# Designing a minibinder for Protein CASP

Target, Protein CASP: MAANMQSMCQYWKNFDLQELQRELDTTATDLANRQDESEGSRKRLVEQSRDFKKNTPEDIRKVVAPLLKSFQVEIDSLSKRSKAAEAAFLSVYKKLIDLPDPVSVLEHAQTLQKKAQKVQDLEIENKQLRETLEEYNHEFAEVKNQG

Starting binder: SRSDDDVGPGGLSRATQALIRRLDKQQALNKLDDIIASSKFALNRQPDGHPENPRLRRELAAAQAESRRIERRFAQ

This is the structural model for those sequences.
């Protein structure tokens, strides 16, 4: 029992949940900033596409269009995969960021376990002292009878 | 005494709550973008009389309106 409690407490101290939560906050902040940057980049591409359509003769647009479509298809595919990963991270982040650290509870349980052992030890000592006192009482009564 | 800046409603820090709001906003916009893209794709490939077109047009319009509402609500 005591060895299992100590090893569990040490495991969670080494795990360091608070450090993980700080790393998650940093990652979440980076994600939010990258989303803002991506929105800006997407808006610039929309504007460039609008300008290309207005300023480029139709014969040139027809030549370039298949290539632009291929880029659009690949960007859509990469975007879909990124959005799925972002949603998965957000779900895990929400579950972990608010977890209470178990170290305090485990340390308290370890202290209670030590106190319980001390109580048991004291009960054993008390019983031994009572037995010794009873032996002295018998010896004292025998000495008085010889006098 | 404890400051309101350290802990807000629900036990989370105000900074963490703000971060979650930013991420939730983008996730909502991403879902609406998917609906908009798929509805436009279906409408462009189907003939004008296709039985699903009225539903797809309503879904497209609703998603576009909600996306504009979300962006307006969070505009700086």
């Amino acid at each position: 029992m005591a060895a299992n409690m100590q090893s569990m407490c040490q495991y969670w101290k080494n795990f360091d949940l608070q450090e993980l939560q700080r790393e998650l906050d940093t990652t979440a902040t980076d994600l939010a900033n990258r989303q803002d940057e991506s929105e800006g980049s997407r808006k610039r591409l929309v504007e460039q596409s609008r300008d290309f359509k207005k300023n480029t003769p139709e014969d040139i647009r027809k030549v370039v269009a298949p290539l632009l479509k291929s880029f659009q298809v690949e960007i859509d595919s990469l975007s879909k995969r990124s959005k799925a990963a972002e949603a998965a991270f957000l779900s895990v982040y929400k579950k972990l960021i608010d977890l209470p650290d178990p170290v305090s509870v485990l340390e308290h349980a370890q202290t209670l376990q030590k106190k319980a052992q001390k109580v048991q030890d004291l009960e054993i000592e008390n019983k031994q002292l009572r037995e010794t006192l009873e032996e002295y009482n018998h010896e004292f009564a025998e000495v008085k009878n010889q006098g | 005494s404890r400051s309101d800046d350290d802990v807000g409603p629900g036990g989370l820090s105000r900074a963490t709550q703000a971060l979650i709001r930013r991420l939730d906003k983008q996730q909502a916009l991403n879902k609406l973008d998917d609906i908009i893209a798929s509805s436009k794709f279906a409408l462009n490939r189907q003939p004008d009389g296709h039985p699903e077109n009225p539903r797809l047009r309503r879904e497209l319009a609703a998603a576009q309106a909600e996306s504009r509402r979300i962006e307006r609500r969070f505009a700086q």

Every structure and binding outcome here is a computed prediction, not a measurement.

## Round 1: Q27R

Q: Binder Q27, in the first helix, just grazes target A87 and L90. Does replacing it with arginine leave predicted binding intact?

A: No, it severely impairs predicted binding, and the starting design remains the running best. The variant cannot be placed reliably on the target. A long, charged side chain may be a poor match for these nonpolar neighbours.

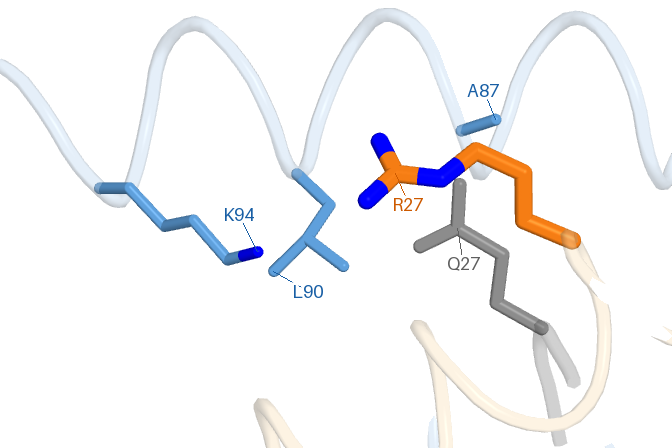
Q27R near target A87, L90 and K94, with the old side chain in gray, the new one in orange and target residues in blue. The close-ups each come from a single predicted structure, whose polar contacts are dashed; the text counts only contacts that most of the models share.

## Round 2: Q27V

Q: Suppose binder Q27, with its light touch on target A87 and L90, becomes a small, nonpolar valine. Is that a help, a hindrance, or neither?

A: A large predicted hindrance, again with no trustworthy bound structure, so Q27 stays. Since both arginine and valine lose, charge alone is an unlikely explanation. Glutamine may offer a useful combination of reach, neutrality and compatibility with a helix.

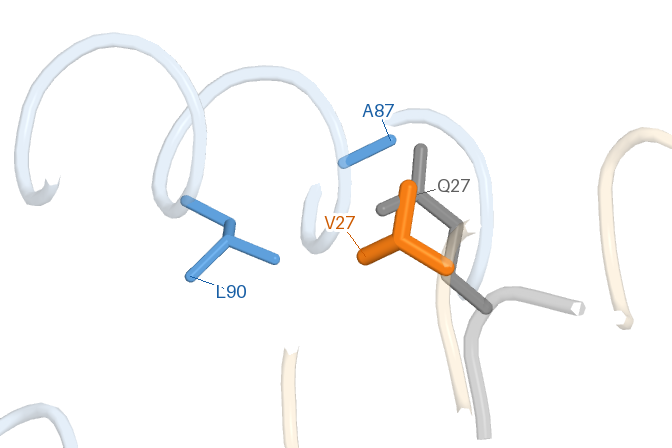
Q27V beside target A87 and L90.

## Round 3: R22V

Q: Binder R22, in the first helix, rests against target A32, hydrogen-bonds to N33 and forms a salt bridge with D36. Does predicted binding rise with valine here?

A: No, it falls steeply, and R22 is retained. No dependable complex emerges. Valine's side chain can supply neither the hydrogen bond nor the positive charge, which probably accounts for the loss.

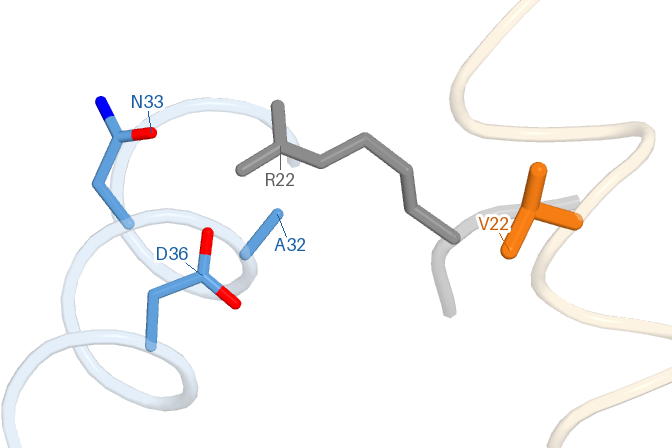
R22V overlaid on the earlier design's pose, with target A32, N33 and D36.

## Round 4: L23E and N30E

Q: In the binder's first helix, L23 nestles among target L31, A32 and L90, while binder N30 lies against target K83. Does turning both into glutamate leave predicted binding intact?

A: No, predicted binding suffers badly, the binder's placement becomes uncertain, and the pair is dropped. Burying a charge in a nonpolar patch is costly, so L23E is the natural suspect, but its effect cannot be separated from that of N30E.

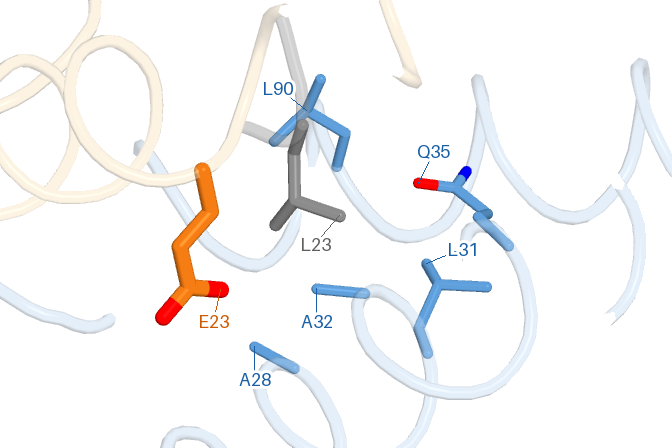
L23E superimposed on the earlier design's pose, among target A28, L31, A32, Q35 and L90.

## Round 5: L23S and Q26A

Q: Binder L23 contacts target L31, A32 and L90, and binder Q26, a helical turn away, meets target Q35. What is your verdict on serine at 23 with alanine at 26: help, hindrance, or neither?

A: A major hindrance in the prediction, which finds no convincing way to seat the binder. The running best stands. Both replacements shorten side chains and plausibly leave gaps at the interface, though either could be responsible.

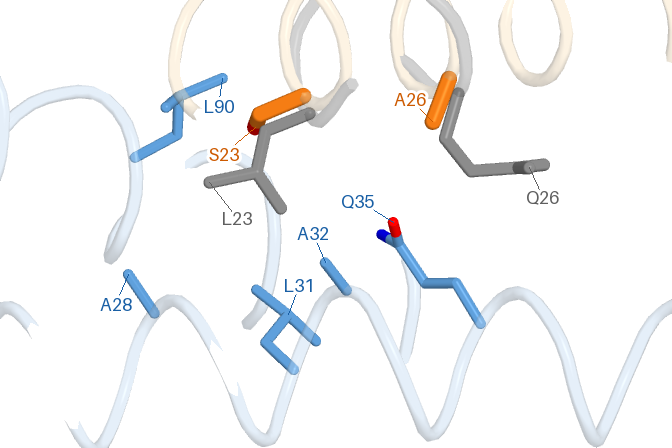
L23S and Q26A laid over the earlier design's pose, with target A28, L31, A32, Q35 and L90.

## Round 6: L23Y

Q: Now binder L23 alone changes, from leucine to tyrosine, where it meets target L31, A32 and L90. Does predicted binding rise?

A: No, it drops sharply, so leucine stays. Without a reliable complex we can only infer the reason: the site may suit a medium-sized nonpolar side chain and have trouble accommodating a rigid ring with a polar tip.

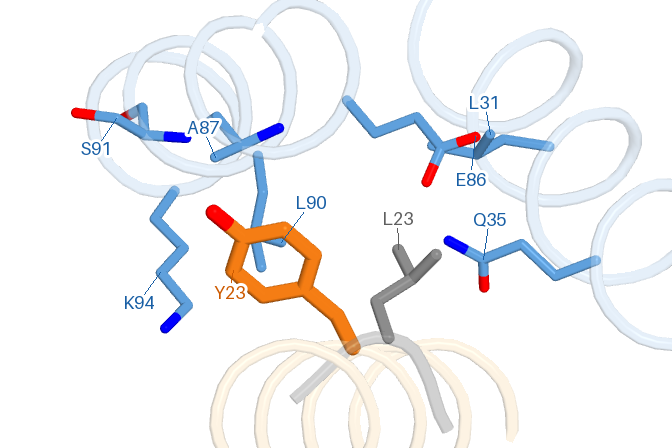
L23Y overlaid on the earlier design's pose, with target residues including L31, Q35, A87, L90 and K94.

## Round 7: L12A

Q: Binder L12 sits in the loop before the first helix and leans against target D98. Does trimming it to alanine leave predicted binding intact?

A: Yes, essentially untouched, and the running best keeps L12. Alanine only brushes target D98. Contact between a leucine and a charged aspartate was probably worth little to begin with.

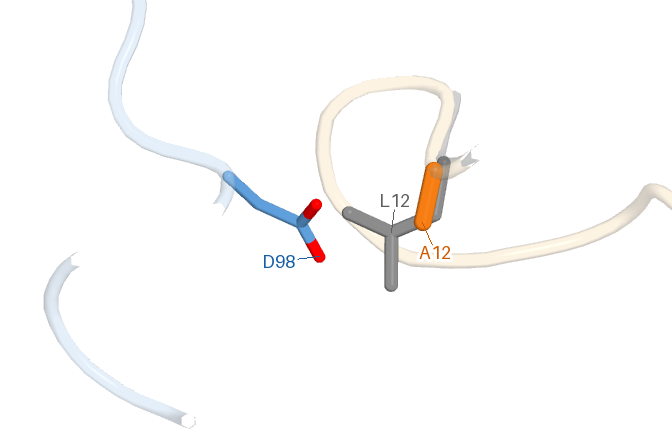
L12A next to target D98.

## Round 8: T16I

Q: Binder T16, in the first helix, lies against target I97. Would isoleucine be a help, a hindrance, or neither?

A: A strong predicted hindrance, with no well-defined bound arrangement, and T16 is kept. A nonpolar neighbour might seem to invite isoleucine, but the replacement adds bulk and removes a hydroxyl group, and either change could matter.

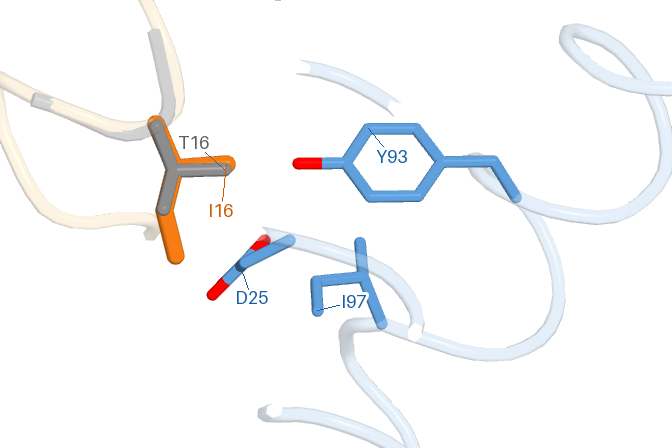
T16I superimposed on the earlier design's pose, near target D25, Y93 and I97.

## Round 9: L19I

Q: Binder L19, in the first helix, touches target A28 and T29. Does predicted binding rise when it becomes its isomer, isoleucine?

A: Yes, it rises greatly, and the L19I design becomes the running best. I19 still meets target A28 but exchanges T29 for Y93. Elsewhere, binder L12 gains contact with target I97, and binder T16 hydrogen-bonds to target D25.

Moving the side chain's branch nearer the backbone seems to let this end of the helix settle more snugly. The new hydrogen bond also suggests a use for the hydroxyl that T16I removed.

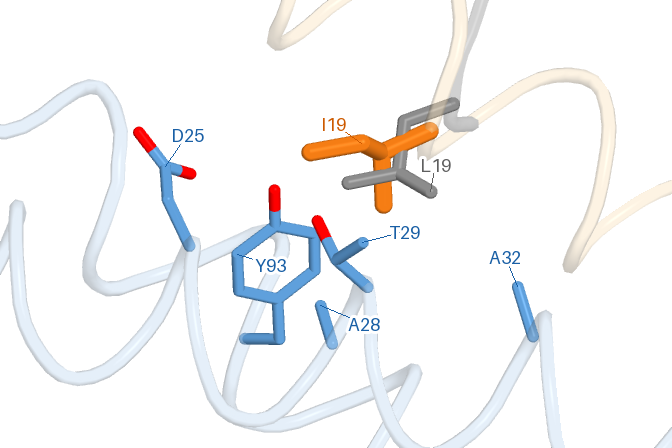
L19I among target D25, A28, T29, A32 and Y93.

## Round 10: S1T and D24E

Q: Binder S1, at the tip of the opening loop, skims target Q18, and binder D24, in the first helix, forms a salt bridge with target K94. Do threonine at 1 and glutamate at 24 leave predicted binding intact?

A: Yes, about level with the running best, and neither is carried forward. T1 makes only glancing contact, now with target R22, while E24 preserves the bridge to target K94. That flexible lysine can apparently reach an acid of either length.

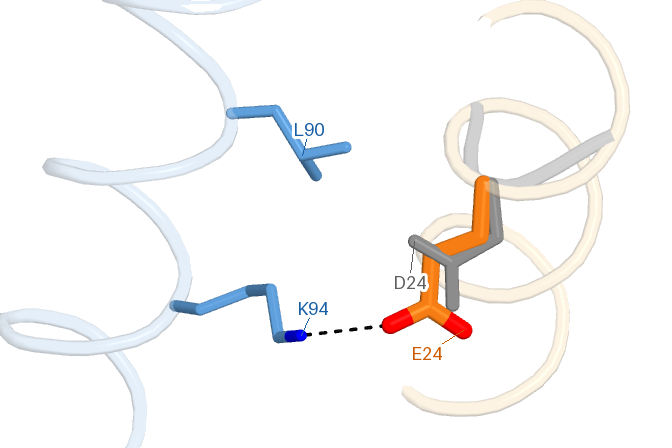
D24E with target L90 and K94.

## Round 11: Q26R and F41L

Q: Binder Q26 rests against target Q35, while binder F41, farther along the first helix, has no consistent partner on the target. How would you judge arginine at 26 with leucine at 41: help, hindrance, or neither?

A: A help to predicted binding, and both join L19I in the running best. R26 keeps the contact with target Q35 and also lies along E39, forming a salt bridge with it. L41 finds no regular partner at this stage. The added charge pair is an appealing explanation, but neither replacement is tested alone.

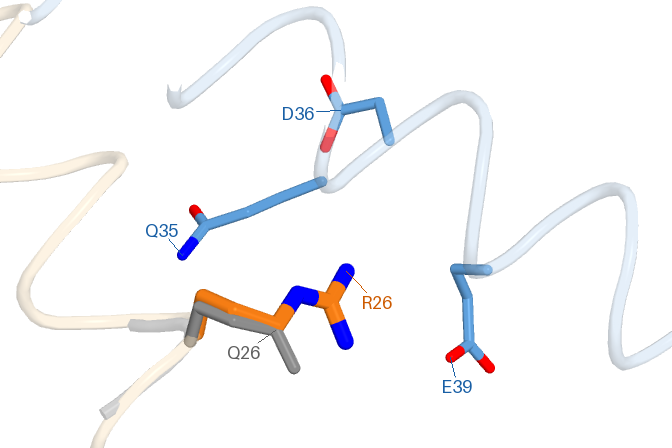
Q26R beside target Q35, D36 and E39.

## Round 12: D4S

Q: Binder D4, in the opening loop, makes no lasting contact with the target. Does predicted binding rise with serine in its place?

A: No, it stays flat, and the running best is unchanged. Serine does not engage the target either, which is probably why losing the charge matters little. Binder L23 picks up a contact with target A28, to no evident benefit.

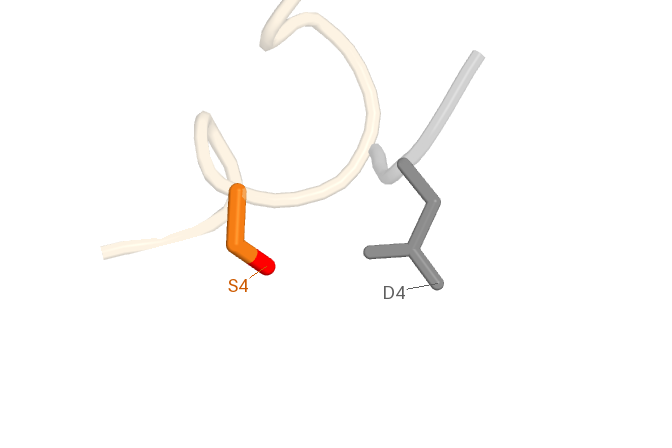
D4S with the old binder laid onto the new pose and no target residue near enough to draw.

## Round 13: Q46N

Q: Binder Q46 lies in the loop after the first helix, with no persistent hold on the target. Does shortening it to asparagine leave predicted binding intact?

A: Yes, virtually unchanged, so Q46 stays. Asparagine offers the same amide group and likewise finds no stable partner, so the interface presumably sees little difference.

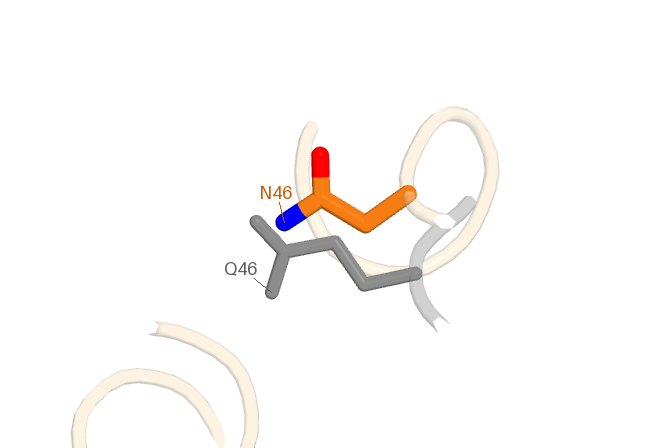
Q46N, with no target residue close enough to show.

## Round 14: L32P

Q: Binder L32 sits within the first helix and has no sustained contact with the target. Is proline here a help, a hindrance, or neither?

A: A large help to predicted binding, and L32P enters the running best. P32 itself still does not engage the target, but its neighbours do. Binder D34 gains salt bridges with target R42 and K83, while binder D33 comes near the similarly charged target E39.

Proline lacks a backbone amide hydrogen and usually disrupts a helix. Here it may bend or reposition the chain so that the following stretch meets the target, with enough gain to outweigh any repulsion between acids.

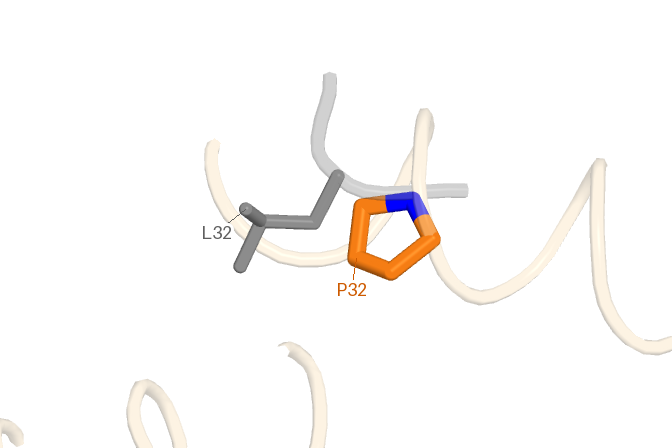
L32P, with no target residue within drawing range.

## Round 15: L23D and Q46M

Q: In the running best, binder L23 is surrounded by target A28, L31, A32, L90 and Y93, and binder loop residue Q46 now makes a backbone hydrogen bond to target K53. Does predicted binding rise with aspartate at 23 and methionine at 46?

A: No, it falls, and both are discarded. M46 preserves the backbone bond. D23 keeps target L90 and gains contact and a salt bridge with K94, but gives up the rest of the patch.

Nearby, binder I20 shifts from target Y93 to K94, and binder R22 adds hydrogen bonds to target Q35 and the backbone of A32. Binder L12 loses target I97, and binder I19 loses target D25. The new polar interactions seem not to repay the lost packing. That fits the other losses involving position 23, although Q46M may contribute.

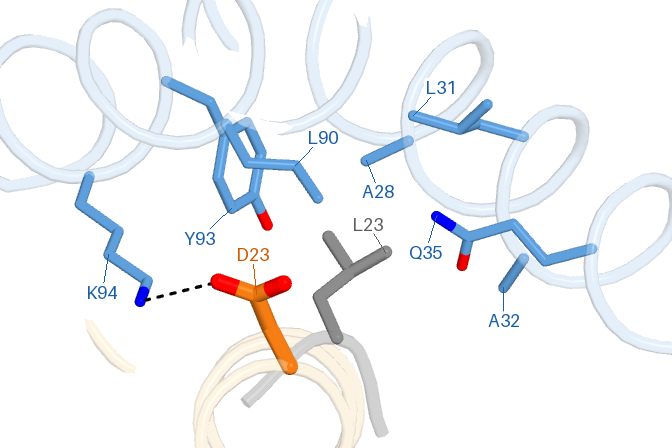
L23D among target A28, L31, A32, Q35, L90, Y93 and K94.

## Round 16: D34Y

Q: Binder D34, in the first helix, forms salt bridges with target R42 and K83 but also sits near the acidic E39. Does tyrosine leave predicted binding intact?

A: Yes, much as it was, and the running best keeps D34. Y34 instead lies against target D76 and hydrogen-bonds to it. These contacts, along with relief from repulsion, may offset the lost bridges. The result also suggests that the gain from L32P does not depend on those bridges alone.

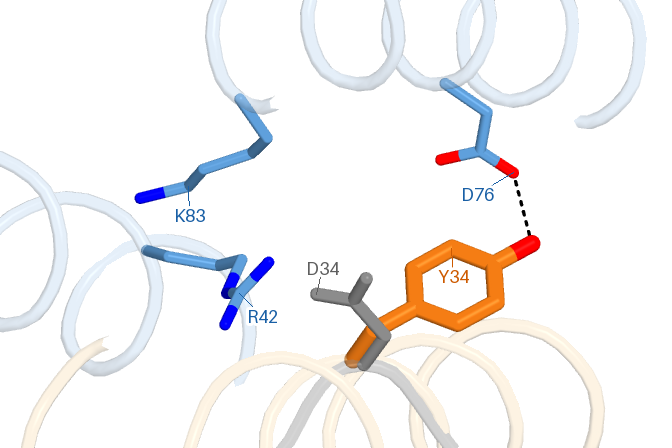
D34Y with target R42, D76 and K83.

## Round 17: D33L

Q: Binder D33, in the first helix, sits near the negative charge of target E39 and makes a backbone hydrogen bond to target R42. What is your verdict on leucine: help, hindrance, or neither?

A: Neither, really, according to the prediction, so D33 remains. L33 retains the backbone bond and rests against target E39, and binder R26 gains a salt bridge with target D36. These changes look favorable, and the contacts do not explain the absence of a gain.

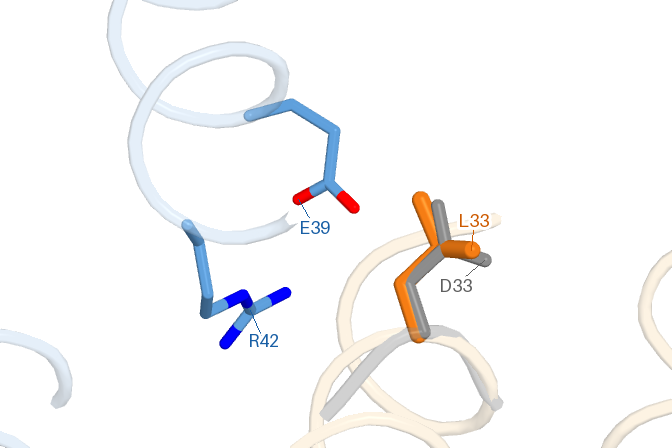
D33L beside target E39 and R42.

## Round 18: K40F

Q: Binder K40, late in the first helix, lies against target V46. Does predicted binding rise with phenylalanine there?

A: No, it holds level, and K40 is retained. F40 also meets target V46, but the hydrogen bond from binder N44 to that valine's backbone disappears, as does the backbone bond between binder Q46 and target K53. Perhaps lysine's carbon chain already covers the valine adequately, or better packing is cancelled by the lost bonds.

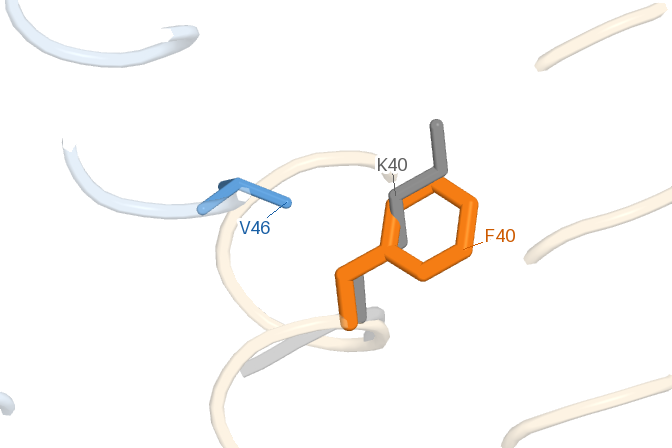
K40F next to target V46.

## The overall best design

The best design carries L19I, Q26R, F41L and L32P. It is predicted to bind far better than the starting binder, and its interface is modelled with confidence.

Final binder: SRSDDDVGPGGLSRATQAIIRRLDKRQALNKPDDIIASSKLALNRQPDGHPENPRLRRELAAAQAESRRIERRFAQ

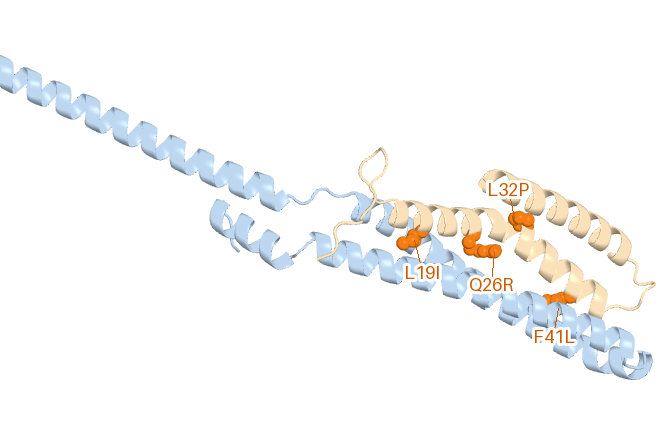
The whole final complex, with the target in pale blue, the binder in pale orange and side chains that differ from the start as orange spheres.

## What this target wants from a binder

The predictions favor a closely fitted nonpolar core on the binder's first helix, where I19, I20 and L23 together cover target A28, L31, A32, L90 and Y93. Isoleucine is strongly preferred to leucine at 19, while leucine at 23 outperforms every variant that replaces it. At the edges, the predictions favor threonine at 16, facing target D25 and I97, and glutamine at 27, against target A87.

Around that core, they favor complementary charges: binder R22 with target D36, either acid at binder position 24 with target K94, and probably binder R26 with target E39, though R26 is only tested alongside L41.

Farther along, they favor proline at binder position 32, apparently for its effect on shape. The final interface extends well past it, with binder D34 pairing with target R42 and K83, and binder L41 now meeting target V46 and Q72. Binder N44, R45 and D48 make polar links to target S49, Q72 and K53, respectively. Binder positions 33, 34 and 40 each accept a very different side chain without gain, and the modest loop replacements at 1, 4, 12 and 46 make little difference.

The predictions argue against valine at binder position 22, isoleucine at 16, and arginine or valine at 27. They also disfavor tyrosine at 23 and, on the evidence of paired replacements, acidic or small polar side chains at that central position.